# Tuning a helical minibinder against a GntR helix-turn-helix protein

The target is the regulatory protein GntR HTH from Actinomycetes, and the sequence used here may be just one domain of it.

Target sequence: MLLRIDPTSPTPLFDQLAQAIRGGLAAGEIAPGDRLPAARELAASLGINMHTVLRSYAALRDDGVIHLRRGRGAVVVDAPPGRLEIREAAAQLLAAGRRNGLSLNQIHEALDEGANS

Starting design, a 90-residue minibinder: SKLELEIAKAEALIELTSEYEVLAFEMLESLEALKADEKEVSEVFENVLEKEIKKMMKEIKAAKSVDEIIEIVAKYKKKIKKKLAELEAQ

Predicted structure:
């Protein structure tokens, strides 16, 4: 896995690293179920602080891209590429439906109407 | 045997570095909850975490028996558990 970071960029290093990992997933270079390197190892390889890598992994965990597993480290969520985006969109639709008092069937109907527009 | 000792060292390093990674995540989360700035986070990681990991690695590399490695692993696991419990109590 080749990762590039630019210490001269105004983008914080932890954001750059998280973006690079997302890019690797989108390109198929990192697969669902893959284990990312231990944070200390990756930090040494990139010449950056360990806490920067930990912050990147935490951001990816918070977005549902990886799981942080005791003893196994950071593991890519075992789902097809793009599924996370669809899952987040579905959650937003369900939340909007609940705010407006829609039943699940009515939410399905709204989705069908959007598909036909 | 000499091979048995080297296997024990490698296994101990893998186990303890994995445990220290868990502690590192909890330490980062605790520091961010306290609104520590980047300088404070760097100082804590360098002076508390990295120094202890380096000391642990040095002790394991210098060990001369499997029994000594078992004692070192027990010592550092106890230190890690104590620190994790302290972070959870915050």
């Amino acid at each position: 896995m080749l990762l590039r970071i630019d210490p001269t960029s105004p983008t914080p290093l932890f954001d750059q690293l998280a973006q690079a990992i997302r890019g690797g997933l989108a390109a198929g270079e990192i697969a669902p179920g893959d284990r990312l390197p231990a944070a200390r190892e990756l930090a040494a390889s990139l010449g950056i602080n360990m806490h920067t890598v930990l912050r990147s992994y935490a951001a990816l965990r918070d977005d549902g891209v990886i799981h942080l597993r005791r003893g196994r480290g950071a593991v890519v969520v075992d789902a097809p590429p793009g599924r996370l985006e669809i899952r987040e969109a579905a959650a937003q639709l369900l939340a909007a439906g609940r705010r407006n008092g829609l039943s699940l069937n009515q939410i399905h109907e709204a989705l069908d109407e959007g598909a036909n527009s | 045997s000499k091979l048995e000792l080297e296997i024990a060292k490698a296994e101990a390093l893998i186990e303890l570095t994995s445990e220290y990674e868990v502690l590192a995540f909890e330490m980062l989360e605790s520091l961010e909850a306290l609104k520590a700035d980047e300088k404070e986070v760097s100082e804590v990681f360098e002076n508390v975490l990295e120094k202890e990991i380096k000391k642990m690695m040095k002790e394991i590399k210098a060990a001369k028996s499997v029994d000594e490695i078992i004692e070192i692993v027990a010592k550092y696991k106890k230190k890690i558990k104590k620190k994790l419990a302290e972070l959870e109590a915050q």

All structures here are models, and each change's effect on binding is computed, not measured. Target residues are always labelled as such; all others belong to the binder.

The design lays its first two helices against the target. On helix 1, Phe25 sits among target Leu54, Tyr57 and Leu68, with Leu28 alongside, while Ser18 and Glu21 hydrogen-bond to the target's backbone. Helix 2 covers target Met50 and His51. Around this patch, glutamates form salt bridges with target Arg40, Arg55 and Arg61. This design is the first baseline, the best-so-far sequence from which a variant is made and against which it is judged.

## 1. p.Glu21Asp + p.Val22Ile

Glu21 touches target Ala38 and hydrogen-bonds to the backbone of target Ala39, while Val22 rests against target Arg70. The modelled interaction gets weaker, so the baseline stands.

Ile22 keeps its partner, but the binder shifts, Asp21 only grazes target Met50, and Glu50 loses its salt bridge to target Arg40. Losing the backbone hydrogen bond may be part of the cost.

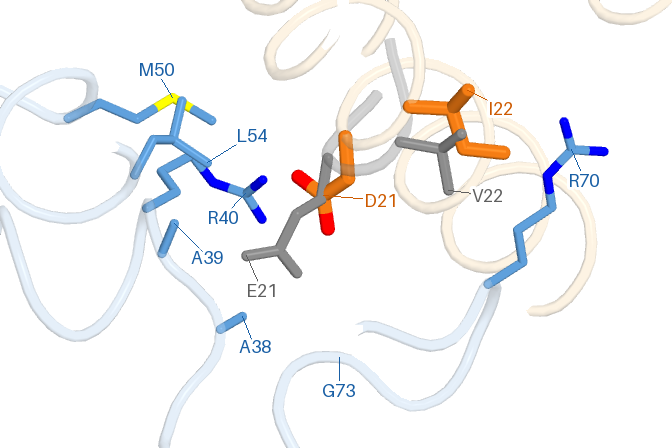
Substitutions p.Glu21Asp + p.Val22Ile near target Ala39 and Arg70, with old side chains gray, new ones orange and target residues blue. In every panel, a dashed line is a polar contact in that particular model; the text follows the consensus of the predictions, so the two can differ.

## 2. p.Glu32Arg + p.Ser42Lys

Glu32 pairs with target Arg55, and Ser42 hydrogen-bonds to target His51. Making both basic is predicted to be severely damaging. No reliable binding arrangement emerges, plausibly because the new positive charges repel an arginine-rich surface.

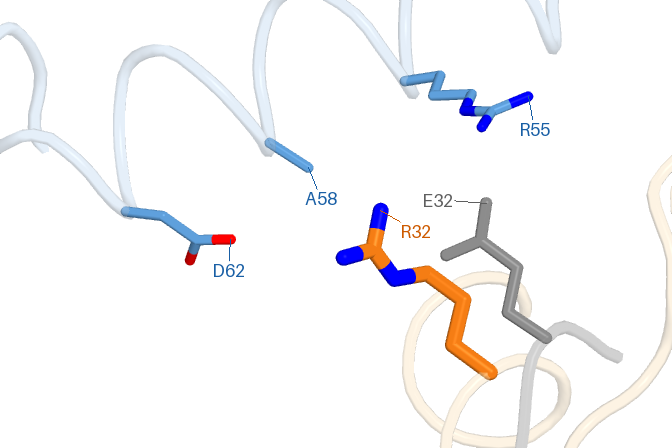
Substitution p.Glu32Arg beside target Arg55, Ala58 and Asp62.

## 3. p.Glu21Tyr + p.Val22Thr

An aromatic ring replaces the acid bonded to the backbone of target Ala39, and a hydroxyl enters the contact with target Arg70. The variant comes out far behind in the prediction, with its placement uncertain. Tyrosine may be too bulky for the carboxylate's site, though threonine could contribute.

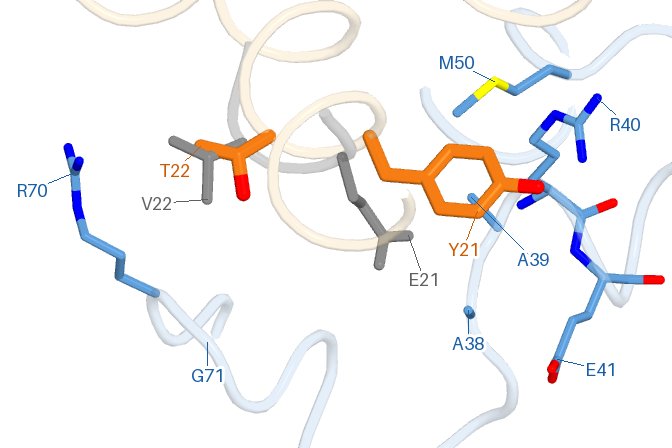
Substitutions p.Glu21Tyr + p.Val22Thr with target Ala38, Ala39 and Arg70.

## 4. p.Phe25Ser + p.Glu29Gln + p.Glu38Gln + p.Lys54Ile

Phe25 occupies the hydrophobic patch, Glu29 and Glu38 pair with target Arg61 and Arg55 respectively, and Lys54 brushes target Arg40. The result is a large predicted loss, without a well-defined complex. Removing a nonpolar ring and two attracting charges probably strips away too much at once.

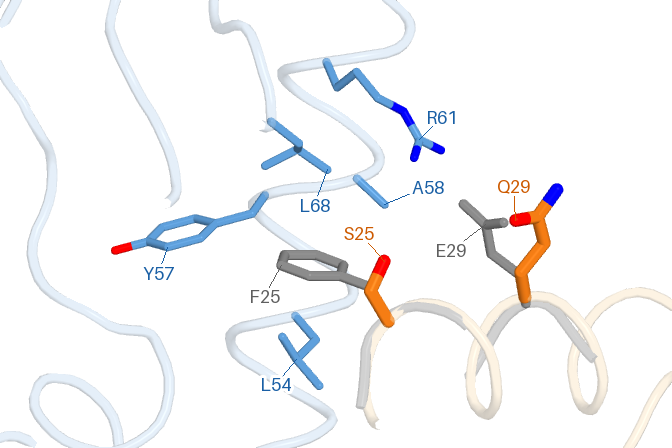
Substitutions p.Phe25Ser + p.Glu29Gln facing target Leu54, Tyr57, Arg61 and Leu68.

## 5. p.Glu21Ala + p.Glu50Lys

Glu21 holds the backbone of target Ala39, and Glu50 on helix 2 pairs with target Arg40. The change is computed to be highly unfavorable, and the binder cannot be placed reliably. Alanine's side chain cannot hydrogen-bond, and lysine would face a like charge; either could be responsible.

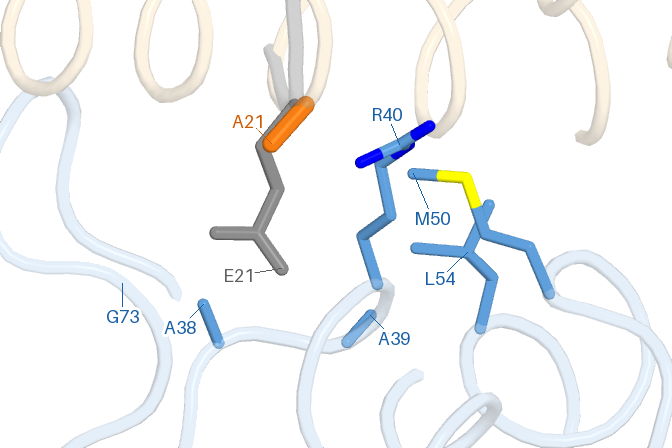
Substitution p.Glu21Ala near target Ala38, Ala39 and Arg40.

## 6. p.Glu21Val + p.Phe25Leu + p.Val41Asp + p.Phe45Tyr

Besides Glu21 at the target's backbone and Phe25 in the hydrophobic patch, this alters Val41, on target His51, and Phe45, on target His51 and Leu54. The modelled interaction gets much weaker and its geometry becomes uncertain. A likely reason is mismatched polarity: a hydrogen-bonding position turns nonpolar while two packing positions gain polar groups.

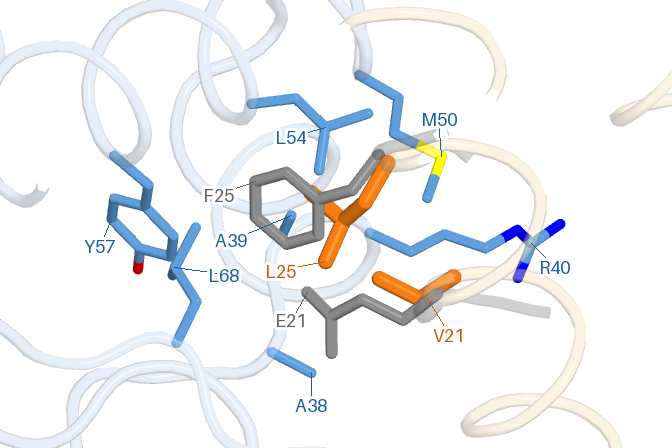
Substitutions p.Phe25Leu + p.Glu21Val with target Ala39, Leu54, Tyr57 and Leu68.

## 7. p.Lys2Arg + p.Leu84Glu

Neither Lys2, at the start of helix 1, nor Leu84, on helix 3, makes a consistent target contact. The pair is predicted to be advantageous and joins the baseline.

Glu84 now forms a salt bridge with target Arg70, as does Glu19, although Ser42 loses its hydrogen bond to target His51. Arg2 still has no steady partner, so the new acid beside the target's loop arginine is the likelier cause, though it is not tested alone.

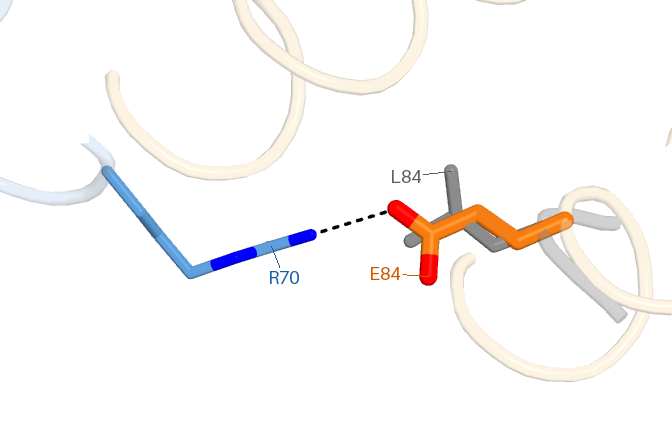
Substitution p.Leu84Glu beside target Arg70.

## 8. p.Glu21Asp + p.Leu28Val + p.Ser42Asp + p.Glu84Gly

Glu21 bonds to target Ala39, Leu28 lies against target Leu54 and Arg55, Ser42 skims target Asn49 and His51, and Glu84 pairs with target Arg70. This set falls far behind in the prediction, leaving no dependable complex. Shortening two helix 1 side chains while deleting the helix 3 salt bridge may remove too much support.

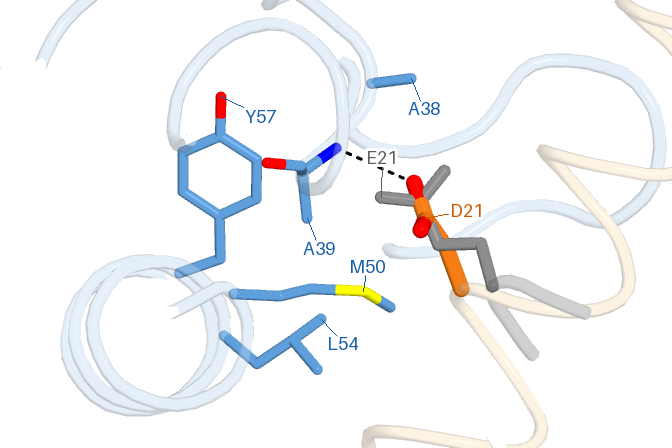
Substitution p.Glu21Asp among target Ala38, Ala39, Met50 and Leu54.

## 9. p.Glu19Gln + p.Val22Ile + p.Phe25Ile + p.Val41Ile

Glu19 and Val22 meet target Arg70, by salt bridge and packing respectively. Phe25 contacts target Leu54, Tyr57 and Leu68, and Val41 touches target His51. The modelled interaction gets stronger, and all four substitutions carry forward.

Gln19 still leans on target Arg70, and Ile22 additionally reaches target Leu68. Ile25 keeps both target leucines but gives up the tyrosine, while Ile41 stays on target His51. Ser18 settles against target Gly71, and Glu50 trades its bridge to target Arg40 for contact with target Met50. The branched side chains may fit better as a group, but none can be credited alone.

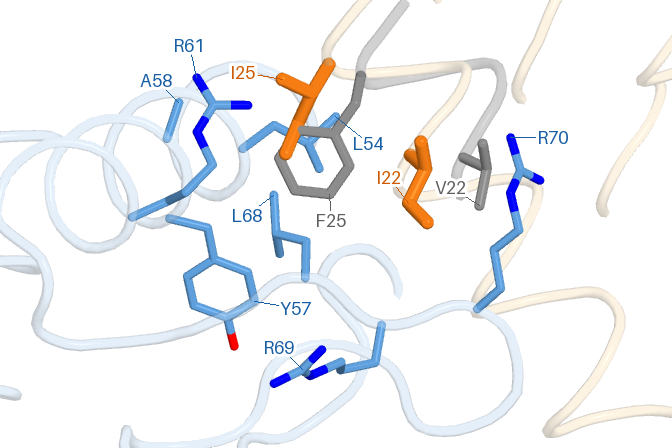
Substitutions p.Phe25Ile + p.Val22Ile with target Leu54, Tyr57, Leu68 and Arg70.

## 10. p.Glu38Leu + p.Leu49Asp

On helix 2, Glu38 now hydrogen-bonds to target His51 as well as pairing with target Arg55, and Leu49 touches target Met50. A large predicted loss follows, with no settled placement. Leucine cannot make either polar interaction, and aspartate is probably a poor neighbor for methionine.

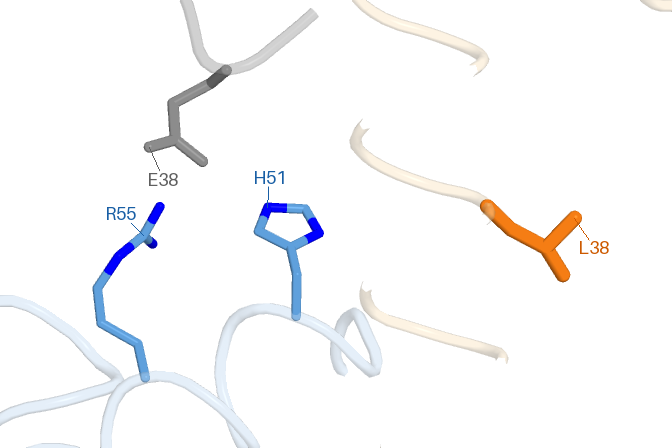
Substitution p.Glu38Leu beside target His51 and Arg55.

## 11. p.Ala24Ile + p.Leu28Lys

Ala24 and Leu28 both sit against target Leu54, with Leu28 also meeting target Arg55. The pair is computed to be strongly unfavorable and yields no trustworthy contacts. Isoleucine may crowd a space sized for a methyl group, while lysine brings positive charge toward the arginine.

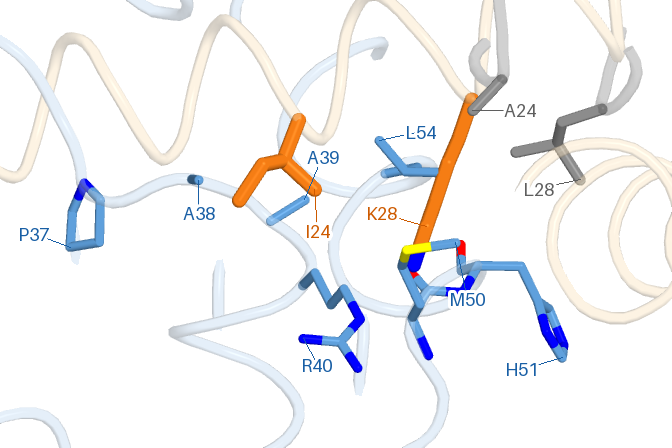
Substitutions p.Leu28Lys + p.Ala24Ile with target Met50, His51 and Leu54.

## 12. p.Glu21Asp + p.Lys54Ala

Glu21 hydrogen-bonds to the backbone of target Ala39 and packs against that residue and target Leu54. The binder's Lys54 only brushes target Arg40. This variant comes out far ahead in the prediction and becomes the baseline.

Asp21 preserves those contacts, and Ala54 remains marginal. Ile14 gains contact with target Arg35 and Ile25 with target Ala58, while Phase45 leaves target Met50. The shorter acid may let helix 1 sit closer, and removing lysine may ease repulsion from target Arg40. Asp21 also appears in the predicted losses of variants 1 and 8, so any benefit from it seems to depend on context.

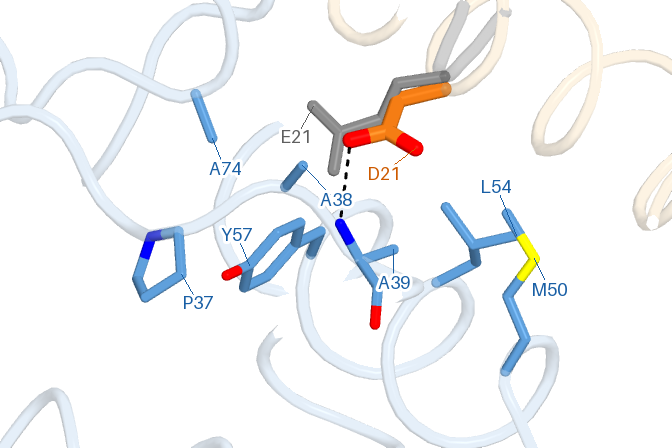
Substitution p.Glu21Asp near target Ala38, Ala39 and Leu54.

## 13. p.Phe45Ser + p.Ile53Thr

Phe45 covers target His51 and Leu54, and Ile53 lies against target Arg40 and Met50. The smaller, polar replacements are predicted to be very damaging.

Ser45 retains only target His51, and Thr53 only target Arg40. Contacts elsewhere rearrange too, with Glu38 losing its hydrogen bond to target His51. Helix 2 appears to need nonpolar bulk to reach the target's leucine and methionine.

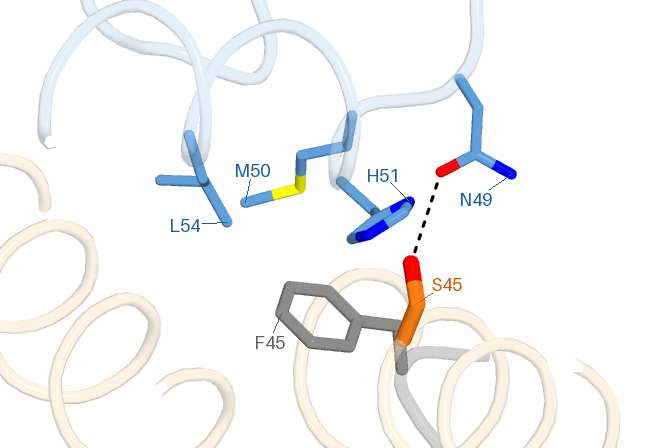
Substitution p.Phe45Ser facing target Met50, His51 and Leu54.

## 14. p.Leu28Arg + p.Phe45Tyr + p.Leu49Tyr + p.Ile53Glu

Leu28 and Phe45 share target Leu54, Leu49 now just grazes target Met50, and Ile53 spans target Arg40 and Met50. The modelled interaction gets far weaker.

Glu53 gains a salt bridge to target Arg40, but Arg28 puts its charge close to target Arg55, and neither it nor Tyr45 retains target Leu54. Tyr49 has no stable partner, and Ser18 loses its hydrogen bond to target Gly71. Repulsion and lost packing probably outweigh the new bridge.

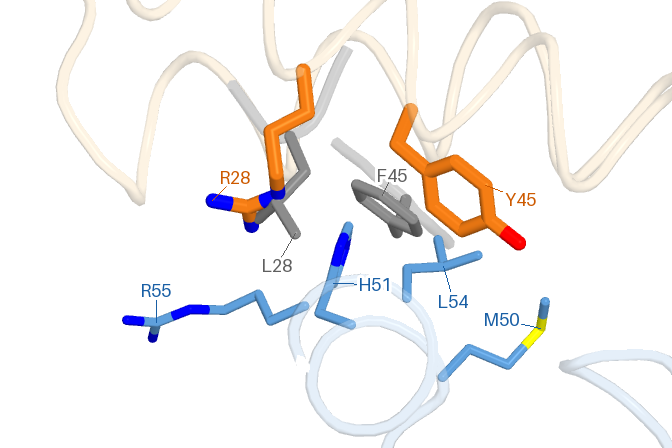
Substitutions p.Phe45Tyr + p.Leu28Arg with target His51, Leu54 and Arg55.

## 15. p.Glu15Leu + p.Ala24Ile + p.Ile25Val + p.Glu32Ile

Along helix 1, Glu15 skims target Gly71, Ala24 touches target Leu54, Ile25 nests among target Leu54, Ala58 and Leu68, and Glu32 pairs with target Arg55. The prediction is a heavy loss, with no clear binding mode. Redistributing bulk over the hydrophobic patch while removing a salt bridge could explain it.

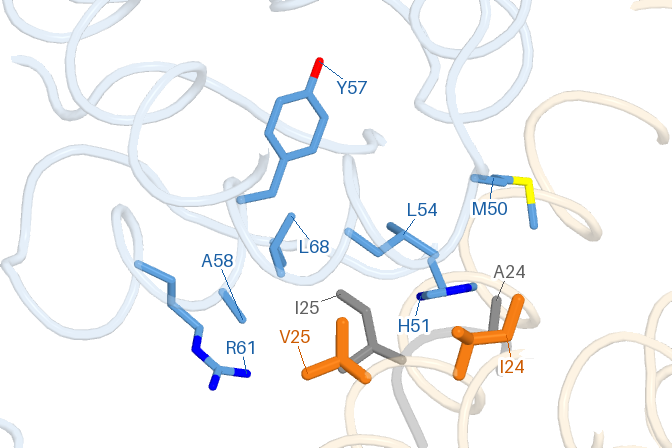
Substitutions p.Ile25Val + p.Ala24Ile near target Leu54, Ala58 and Leu68.

## 16. p.Ala24Val + p.Glu84Leu

Ala24 faces target Leu54, and Glu84, here returned to its original leucine, pairs with target Arg70. The combination is computed to be very unfavorable, and the binder's position is unresolved. Leucine cannot form the salt bridge, but the starting design docks with it, which suggests that crowding at position 24 also contributes.

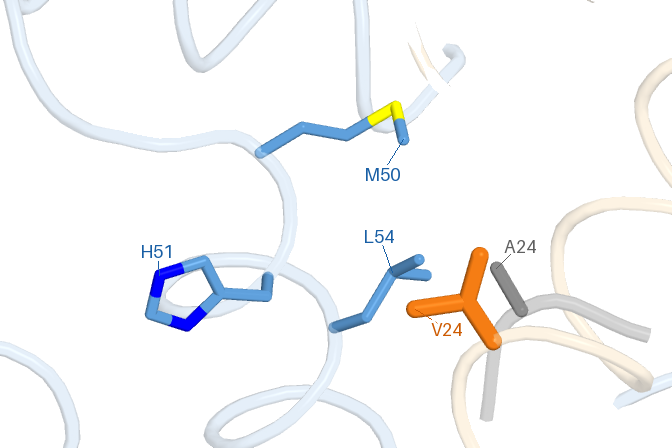
Substitution p.Ala24Val beside target Met50, His51 and Leu54.

## 17. p.Glu15Asp + p.Glu38Val

Glu15 makes only glancing contact with target Gly71, whereas Glu38 engages target His51 and Arg55. The variant lands far behind in the prediction and lacks a reliable docked structure. Losing the acid at 38 is the likelier cause, since the other substitution is conservative and peripheral.

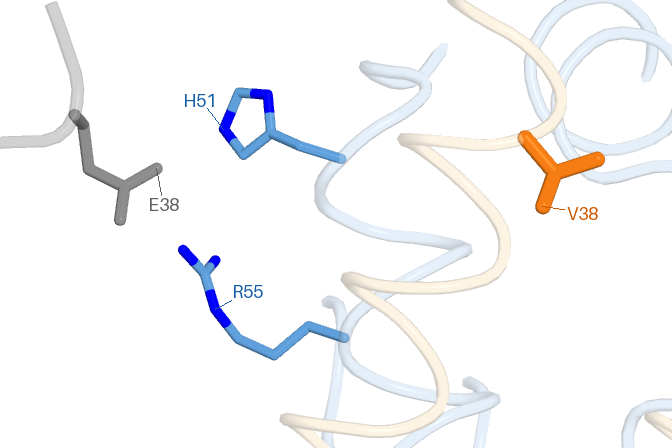
Substitution p.Glu38Val with target His51 and Arg55.

## 18. p.Ile25Gly + p.Ile53Tyr

Ile25 fills the space by target Leu54, Ala58 and Leu68, while Ile53 meets target Arg40 and Met50. Replacing them is predicted to be highly damaging.

Gly25 scarcely reaches target Leu54, and Tyr53 keeps only target Arg40. Asp21 and Glu50 both gain salt bridges to that arginine, but these apparently cannot make up for the vacated hydrophobic patch. Glycine may also destabilize helix 1.

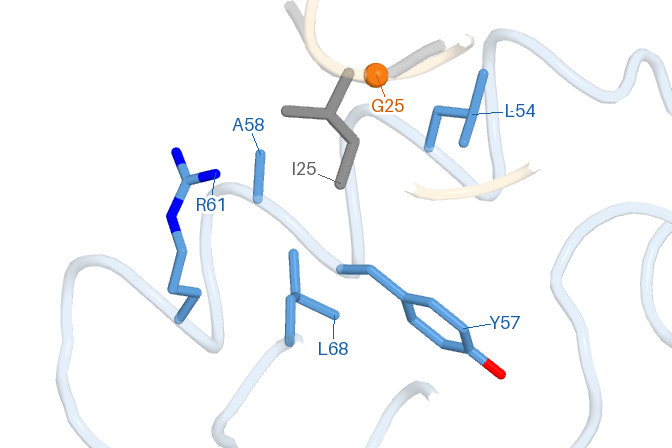
Substitution p.Ile25Gly facing target Leu54, Ala58 and Leu68.

## 19. p.Ile25Leu + p.Leu28Val + p.Glu32Asp + p.Glu50Met

Ile25 and Leu28 flank target Leu54, Glu32 pairs with target Arg55, and the binder's Glu50 touches target Met50. The outcome is a large predicted loss.

Asp32 keeps the salt bridge, and the new methionine contacts target Arg40 and Met50. However, neither Leu25 nor Ile22 retains target Leu68, and Val28 exchanges target Leu54 for target His51. Side-chain shape seems to matter here, beyond hydrophobicity alone.

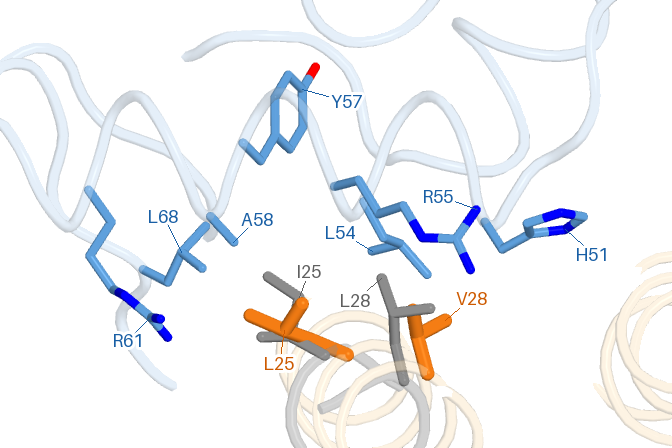
Substitutions p.Ile25Leu + p.Leu28Val with target His51, Leu54, Arg55 and Leu68.

## The best design and what the target wants

Variant 12 is the best overall, far ahead of the start in the prediction and with a confidently modelled interface. It carries p.Lys2Arg + p.Glu19Gln + p.Glu21Asp + p.Val22Ile + p.Phe25Ile + p.Val41Ile + p.Lys54Ala + p.Leu84Glu.

Final sequence: SRLELEIAKAEALIELTSQYDILAIEMLESLEALKADEKEISEVFENVLEKEIAKMMKEIKAAKSVDEIIEIVAKYKKKIKKKEAELEAQ

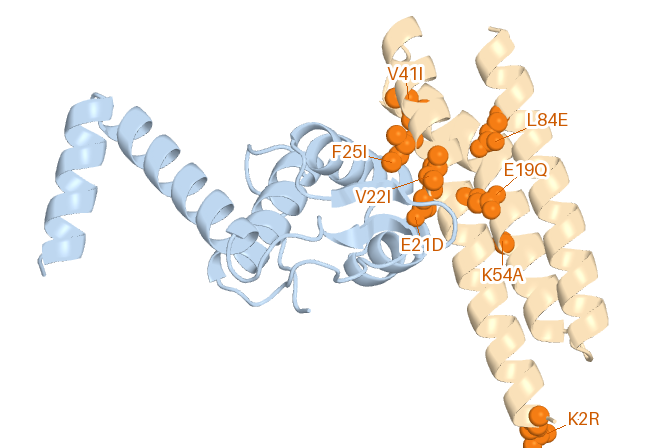
The whole final complex, with the target pale blue, the binder pale orange and side chains that differ from the start as orange spheres.

Every variant combines substitutions, so preferences at single positions are inferences. The predictions favor a closely fitted nonpolar center over target Leu54 and Leu68: isoleucines at binder positions 22 and 25, a small alanine at 24, leucine at 28 and phenylalanine at 45. Ile41 and Ile53 extend the packing to target His51 and Met50.

Around that center, they favor acids facing the target's arginines: Glu29 for target Arg61, Glu32 and Glu38 for target Arg55, and Glu84 for target Arg70. Ser18 and an acid at 21, aspartate in the best design, hydrogen-bond to the backbone of target Gly71 and Ala39 respectively.

The predictions disfavor variants that put positive charge at 28, 32, 42 or 50, enlarge Ala24, remove the acid at 21 or 38, or shrink the central residues to glycine, serine or valine. They favor extra salt bridges only where the nonpolar packing stays intact.